Tuning a nanobody against a bacterial PTS EIIB protein

The target is a bacterial PTS EIIB type-2 domain-containing protein: MKNILLACGSGIATSTAVNGKISKVLDDNGYKGKYKITQCKISETPNKASNYDFLISTTVIPKDLDCESVSGVCFLTGVNTKPTIDRILELMEK

The starting binder is this nanobody, numbered sequentially along its chain: EVQLVESGGGLVQPGGSLRLSCAASGFDFDLVWMSWVRQAPGKGLEWVATISLTEETKYYVDSVKGRFTISRDNAKKSLYLQMNSLRAEDTAVYYCARRPYVSLRTGRVPPDIHRGQGTLVTVSS

Predicted complex (target, then binder):
């Protein structure tokens, strides 16, 4: 079971859409039932990061967080998502 | 409907080479890590190799490392396995599959993994 923190600087509807895209990719890659995604504001990440396996953020990632971090900006733009998806899937294997 | 069609198998002498192909349809091939698995006569499924979306990361079972190369062509929705320096123990039906459920470190393959019909590779003198 992997616990993923999703931090978005955009509105709630955009955060839910990004969560949906990440979930579909994880499910299609055989991780259905093997993860949980929790959404938060970027300002909450310093307090929450140590409780999660890694962070995906669609905005600026604070320095010195106590977990691995991945930029998810590509999920907002829809451009060049494959390298980020590969990184997410690599983190799922750790 | 998800379809996977393997080809390129045949009879080859030890030390020889074969290139396997897999044509994929019915899913977003570009966004799925793809694998080769094989089944030797009377044995269970064995994981062989897995490739990432960008091809930057490739994983192999130790017994084929340095001899087999996995590759993909996302434009053609195709997965490939170049098999060199073939040995008798490589004799198996080879299947392409969407990424196995279990950890790549263990190499376990669920028996219910969705896969094609397979292509037979026979390595014999």
């Amino acid at each position: 079971m992997k616990n993923i923190l999703l931090a978005c600087g955009s509105g709630i509807a955009t955060s839910t859409a990004v969560n949906g895209k990440i979930s579909k990719v994880l499910d299609d890659n055989g991780y259905k039932g093997k993860y949980k995604i929790t959404q938060c504001k970027i300002s909450e990440t310093p307090n929450k990061a140590s409780n999660y396996d890694f962070l995906i953020s669609t905005t600026v990632i604070p320095k010195d967080l106590d977990c691995e971090s991945v930029s998810g900006v590509c999920f907002l733009t829809g451009v060049n998502t494959k390298p980020t998806i590969d990184r997410i899937l690599e983190l799922m294997e750790k | 409907e998800v379809q996977l069609v393997e080809s390129g198998g045949g009879l080859v002498q030890p030390g020889g080479s074969l290139r396997l192909s897999c044509a994929a349809s019915g899913f977003d091939f570009d966004l799925v890590w793809m694998s080769w698995v094989r089944q030797a006569p009377g044995k269970g499924l064995e994981w062989v190799a897995t490739i990432s979306l960008t091809e930057e990361t490739k994983y192999y079972v130790d017994s084929v490392k340095g001899r087999f190369t996995i590759s993909r062509d996302n434009a053609k929705k195709s997965l490939y396995l170049q098999m060199n320096s073939l040995r008798a123990e490589d004799t198996a039906v080879y299947y392409c599959a969407r990424r196995p459920y279990v950890s790549l470190r263990t190499g376990r393959v669920p028996p219910d993994i969705h896969r094609g019909q397979g292509t037979l590779v026979t390595v014999s003198s």

Every structure and outcome here comes from computational prediction rather than measurement.

If we make L53V in the binder's CDR2, do we lose affinity? No, predicted affinity is kept, and the starting design remains our baseline, the best so far. Leucine rests against target K82, I85 and D86. The shorter valine keeps the K82 contact and a backbone hydrogen bond to D86, while binder L31 and T54 take up packing on I85 and D86, which may compensate.

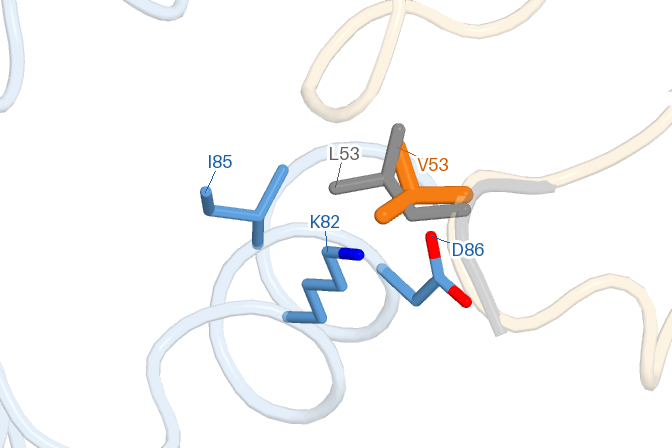
L53V, with the old side chain in gray, the new one in orange and target K82, I85 and D86 in blue. The close-ups each come from a single predicted structure, whose polar contacts are dashed; the discussion ignores those that don't recur across predictions.

Following L53H, how does the binder compare with the baseline? It is predicted to bind far worse, and the mutant cannot be placed reliably on the target. Histidine's rigid, polar ring may fit poorly where leucine meets the helix bearing target K82, I85 and D86.

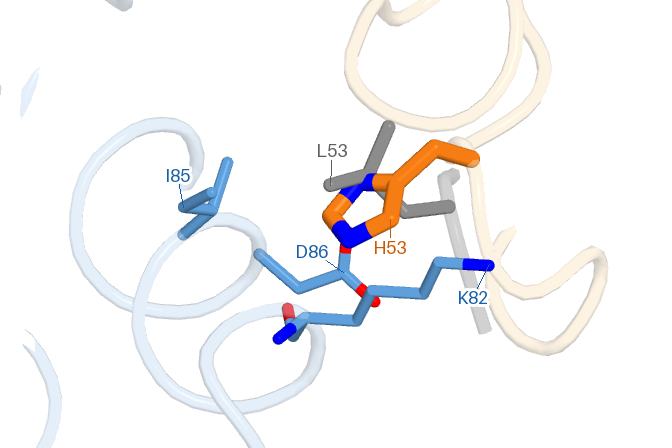
L53H beside target K82, I85 and D86.

What is the binding consequence of S52N, also in CDR2? Predicted binding is enhanced, and this mutant becomes the baseline. Serine only grazes target D86, whereas the longer asparagine lies against it and donates a hydrogen bond. That gain seems to outweigh the loss of binder D30's packing and salt bridge with target K82.

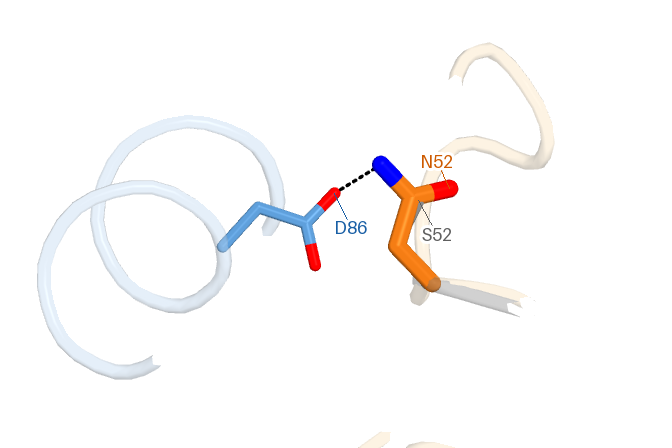
S52N beside target D86.

What is the net effect of altering the baseline with T54Y? A large loss in predicted binding. Tyrosine at this CDR2 position still touches target K82 and P83, but both the backbone and side-chain hydrogen bonds to D86 disappear, probably because the ring is too bulky for that geometry. A new bond from binder R98 to the backbone of target D28 does not make up for it.

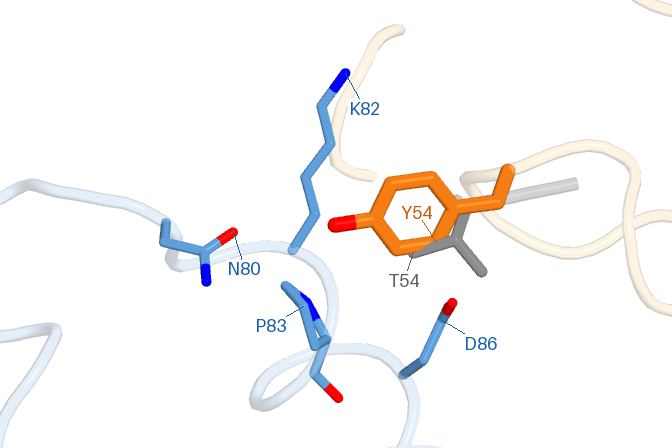
T54Y with target N80, K82, P83 and D86.

How does the CDR3 mutant R99N bind compared with the baseline? It is predicted to bind about as well, and the swap is not kept. Arginine hydrogen-bonds to target Y31 and forms a salt bridge with E93, while asparagine merely brushes N29, G30 and Y31. The contacts do not explain why giving up those bonds costs so little.

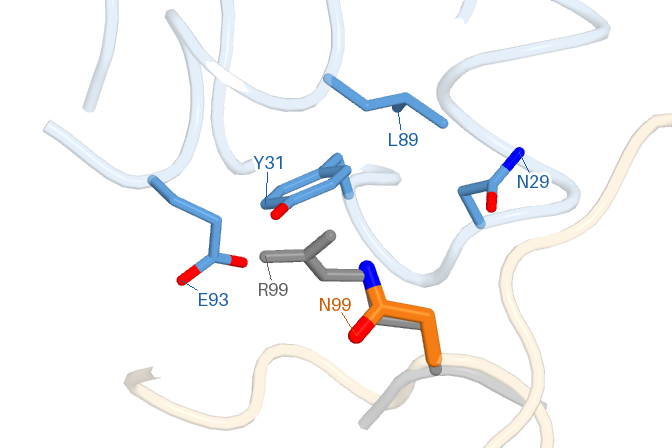
R99N with target N29, Y31, L89 and E93.

Where does V32S+W33H+Y59R+R98G, which alters all three CDRs, stand relative to the baseline? Far behind in predicted binding, with no trustworthy model of the complex. In the baseline, binder V32 leans on target D28 and W33 spans target D86, L89 and E90, while binder Y59 and R98 hardly reach the target. The two CDR1 swaps are therefore natural suspects, though this mutant cannot separate the four.

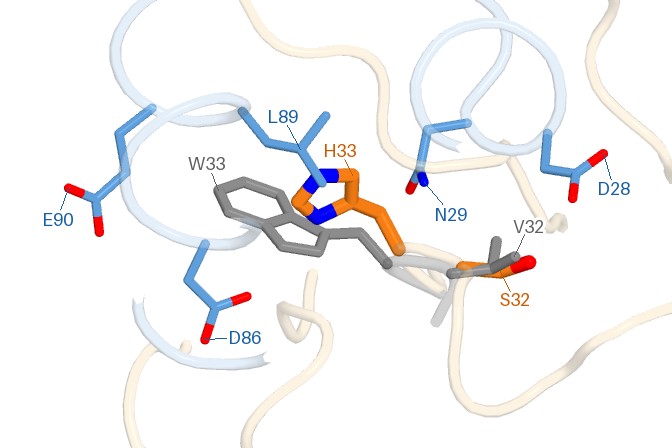
W33H and V32S, laid onto the earlier design's pose, with target D28, N29, D86, L89 and E90.

If we make Y101P in CDR3, do we lose affinity? No, computed affinity holds about level, and the baseline stays as it is. Tyrosine touches target Y31 and K34, and proline retains only K34, so the aromatic ring appears dispensable here.

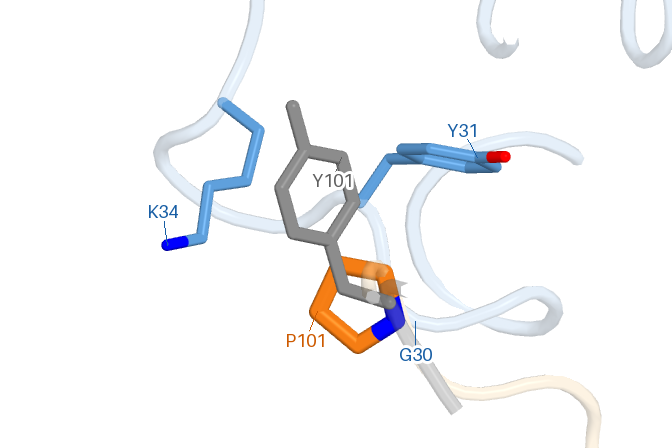
Y101P with target G30, Y31 and K34.

Following V32S alone, how does the binder compare with the baseline? It is predicted to bind far worse. Valine sits against target D28, but the smaller, polar serine only skims D28 and N29, and binder Y101 also loses its contact with target K34. Valine's branched, nonpolar side chain may both fill this spot and steady the neighbouring loops.

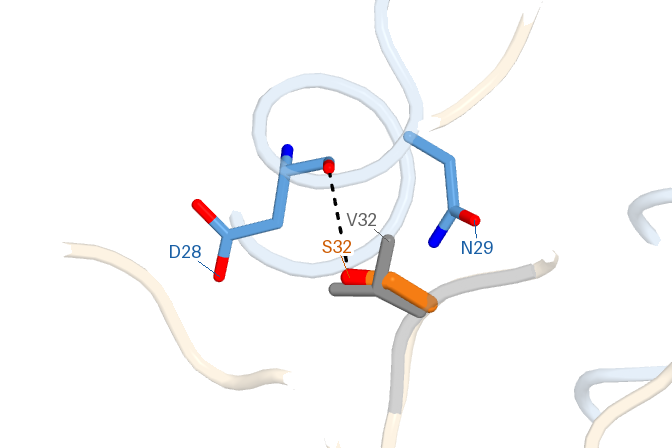
V32S beside target D28 and N29.

What does W33R in CDR1 do to binding? Predicted binding is greatly reduced. Arginine keeps the backbone hydrogen bond to target N29 and the contact with L89, and adds a bond to Y31. However, tryptophan's packing on target D86 and E90 goes, as does its hydrogen bond to D86, and binder N52 loses its own D86 bond. A flexible, charged chain seems a poor substitute for the broad indole ring, even beside acidic residues.

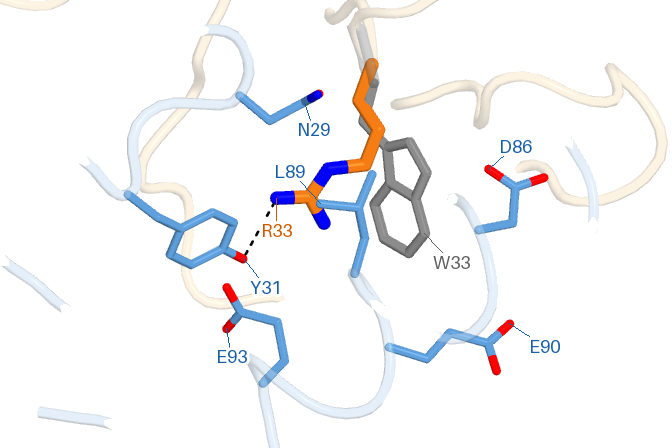
W33R with target N29, Y31, D86, L89 and E90.

What is the net effect of L53T+R99N+V102G+R108K? A gain in predicted binding, and all four swaps enter the baseline. In CDR2, threonine stays against target K82 and D86 and adds hydrogen bonds to the K82 backbone and to D86, while binder L31 takes over the I85 contact. In CDR3, N99 gives up the salt bridge to target E93 but bonds to Y31 and the N29 backbone. Binder G102 bonds through its backbone to E93, which valine scarcely reached, and position 108 makes no lasting contact before or after.

Elsewhere, binder V32 gains contact with target N29, and R98 bonds to the backbone of target D28. The richer hydrogen bonding plausibly explains the gain, but no single swap can take the credit.

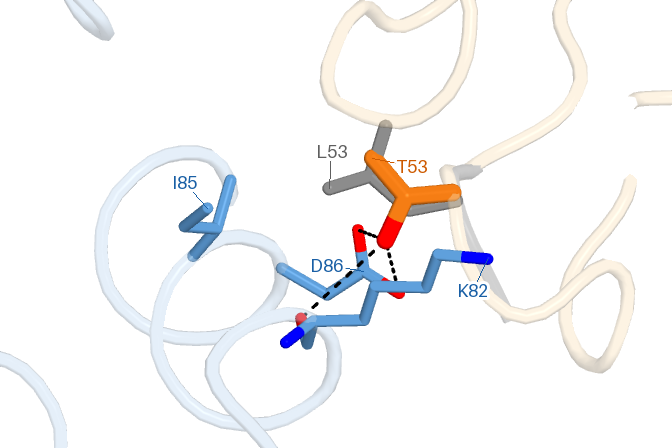
L53T with target K82, I85 and D86.

How does the W33K mutant bind compared with this baseline? It is predicted to bind more weakly. Like arginine, lysine keeps the backbone bond to target N29 and touches L89, but lets go of D86 and E90. Binder N52 again loses its bond to D86, suggesting that tryptophan also helps hold that neighbour in place.

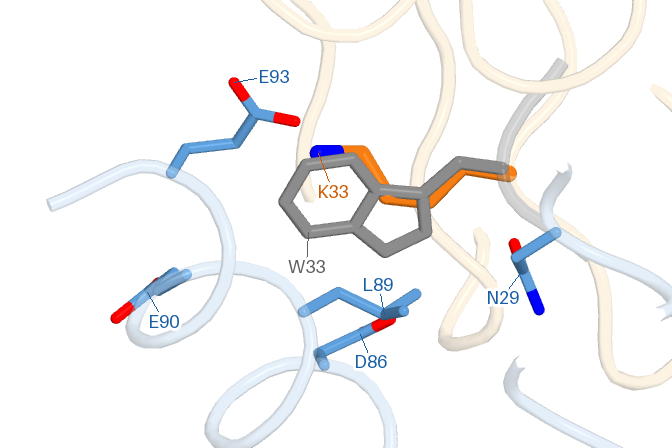
W33K with target N29, D86, L89 and E90.

Where does the CDR3 mutant R98K+N99L+L104S+R105Y stand? Far behind the baseline in modelled binding. Lysine keeps the bond to the backbone of target D28 but not the salt bridge, and leucine's nonpolar side chain cannot replace asparagine's bonds to target N29 and Y31. Binder positions 104 and 105 both release target E93. Binder Y101 also leaves target Y31 and K34, although P100 picks up Y31. The damage appears to be spread along the loop.

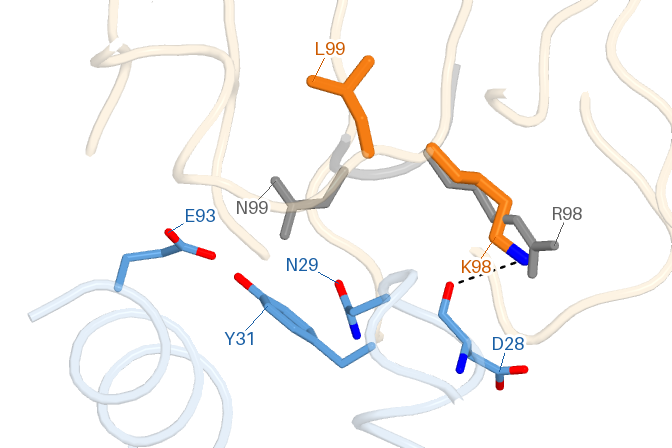
N99L and R98K with target D28, N29, Y31 and E93.

If we make T53Q, do we lose affinity? Yes, predicted affinity falls sharply, and no dependable binding arrangement emerges. Glutamine can form hydrogen bonds too, but its polar group sits farther from the backbone, probably too far to reproduce threonine's close bonds with target K82 and D86.

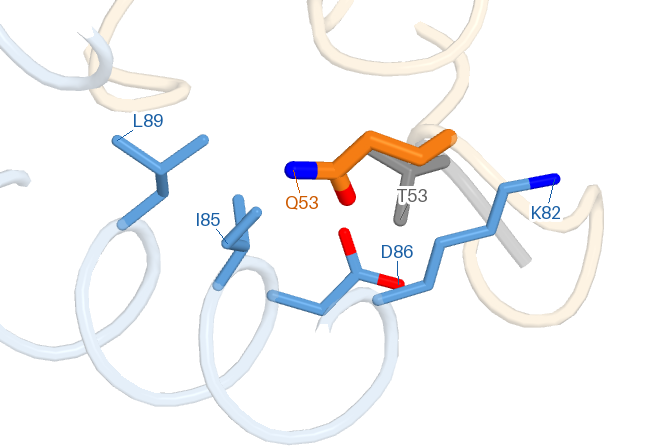
T53Q, laid onto the earlier design's pose, with target K82, I85, D86 and L89.

Following T53S+Y59S+N99M+R105L, how does the binder compare with the baseline? It is expected to bind far worse. Binder S53 keeps the hydrogen bonds to target D86 but loses threonine's packing and its bond to the K82 backbone, and binder L31 also slips off K82. M99 and L105 still touch target Y31 and E93 respectively, without the earlier hydrogen bonds, and position 59 loses a marginal contact with target E90. Any of these losses could contribute.

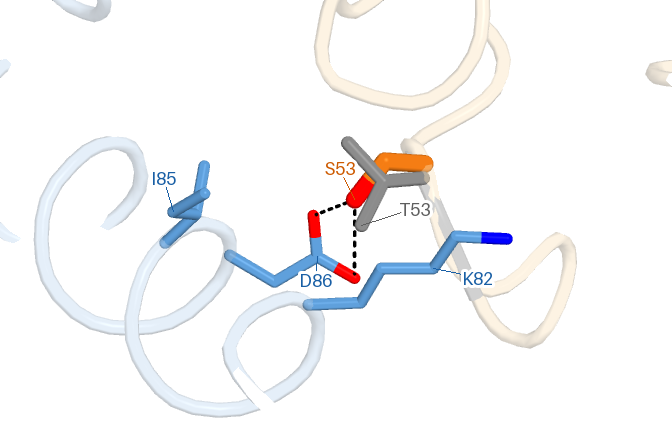
T53S with target K82, I85 and D86.

What is the binding consequence of Y101P on the present baseline? Predicted binding is enhanced, and the swap is carried forward. Proline now keeps both of tyrosine's partners, target Y31 and K34, and adds G30. The same swap was neutral earlier, so the intervening changes, perhaps the nearby N99 and G102, may let its compact ring settle closer to this target loop.

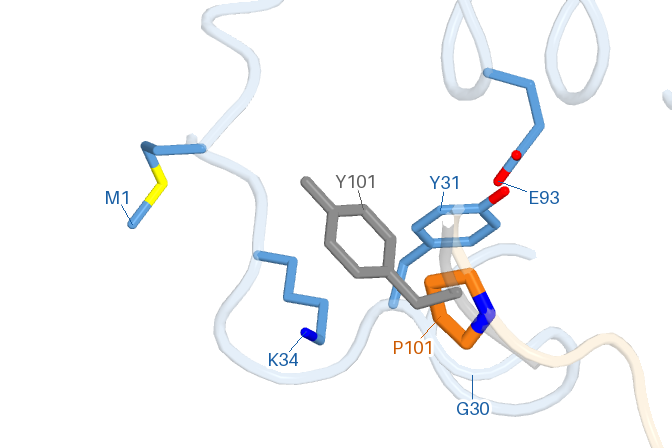
Y101P with target M1, G30, Y31, K34 and E93.

What is the net effect of D30Y+R98F+G102Q+R105T? A large loss in predicted binding. Phenylalanine forfeits arginine's salt bridge and hydrogen bond with target D28, and T105 loses the bond to the backbone of target E93. In CDR1, position 30 stays at the fringe of target K82, while L31 loses K82 and V32 loses target D28 and N29. Binder Q102 does add a bond to the backbone of target M92 and packing on E93, and N99 also bonds to E93, but these gains apparently cannot offset the losses.

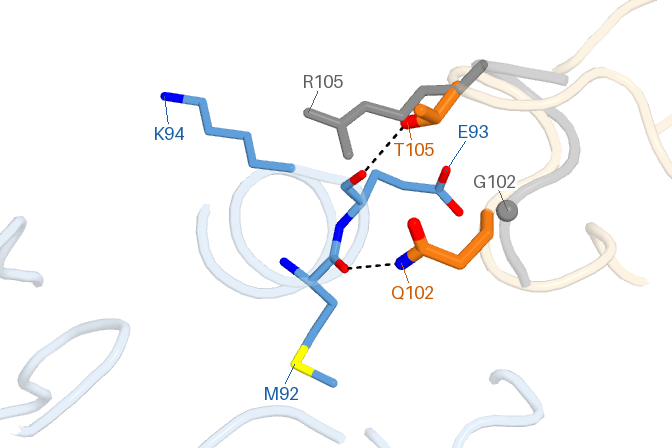
G102Q and R105T with target M92, E93 and K94.

How does the T53W mutant bind compared with the baseline? It is predicted to bind much more weakly, and its position on the target is uncertain. As the histidine and glutamine mutants also suggest, the space beside target K82 and D86 seems too confined for a ring or a long side chain.

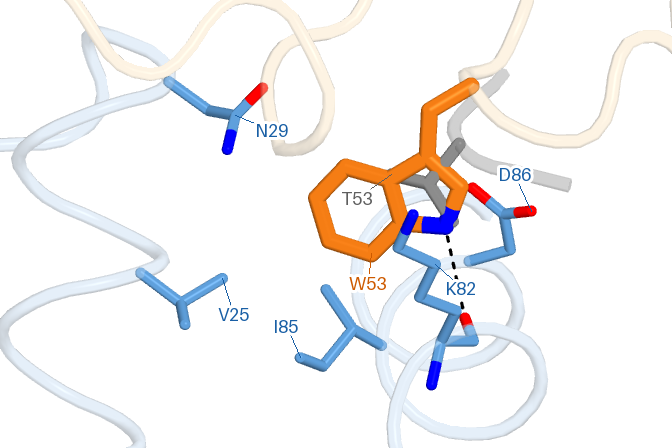
T53W with target V25, N29, K82, I85 and D86.

Where does L31N+W33L+T53Q+N99H stand relative to the baseline? Far behind in predicted binding, with no reliable complex to inspect. The swaps replace binder L31's nonpolar surface against target K82 and I85, the indole over D86, L89 and E90, and the hydrogen-bonding side chains of binder T53 and N99. T53Q was very damaging alone and may suffice, but the others' shares are unknown.

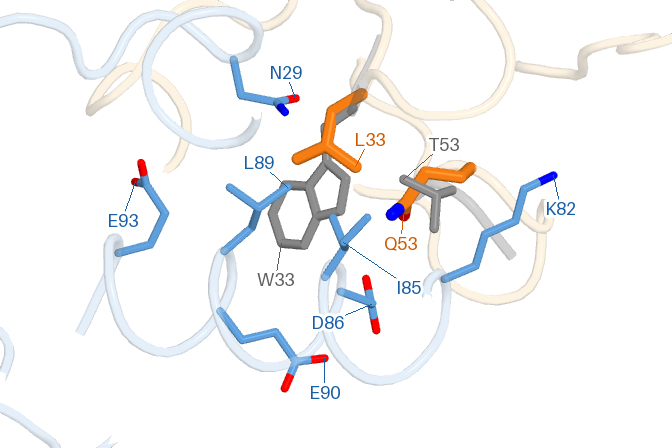
W33L and T53Q with target N29, K82, I85, D86, L89 and E90.

The best design overall carries S52N+L53T+R99N+Y101P+V102G+R108K. It has a confidently modelled interface and is predicted to bind far better than the starting nanobody.

Its sequence is: EVQLVESGGGLVQPGGSLRLSCAASGFDFDLVWMSWVRQAPGKGLEWVATINTTEETKYYVDSVKGRFTISRDNAKKSLYLQMNSLRAEDTAVYYCARNPPGSLRTGKVPPDIHRGQGTLVTVSS

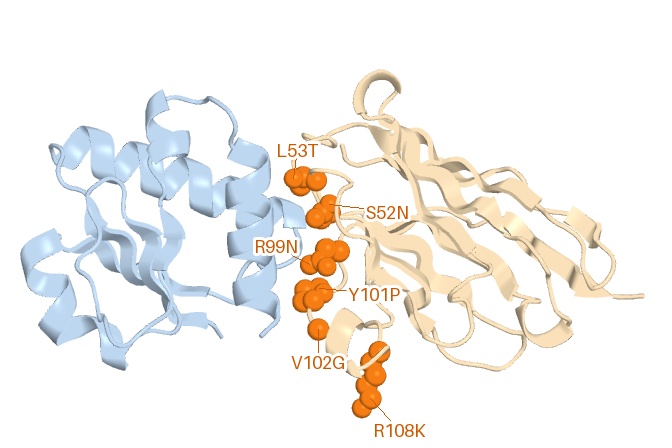
The whole final complex, with the target in pale blue, the binder in pale orange and side chains that differ from the start as orange spheres.

What does this target want from a binder? The predictions favor surrounding target D86 with hydrogen bonds from binder W33, N52, T53 and T54. That means tryptophan at 33, which also covers target L89 and E90, and compact polar side chains in CDR2. Position 53 accepts leucine or valine too, though the best design uses threonine. In CDR1, nonpolar L31 lies against target K82 and I85, and V32 against target D28 and N29.

In CDR3, the favored design pairs R98 with target D28, bonds N99 to target N29 and Y31, and sets P101 against target G30, Y31 and K34, while G102 and R105 bond to target E93. Most of these preferences come from combined swaps and are less certain, and proline's benefit depends on the surrounding sequence.

The predictions argue against rings or long side chains at binder position 53, tyrosine at 54, serine at 32 and a positive charge at 33. They also disfavor combinations that trade CDR3's hydrogen bonds and salt bridge for nonpolar or aromatic side chains.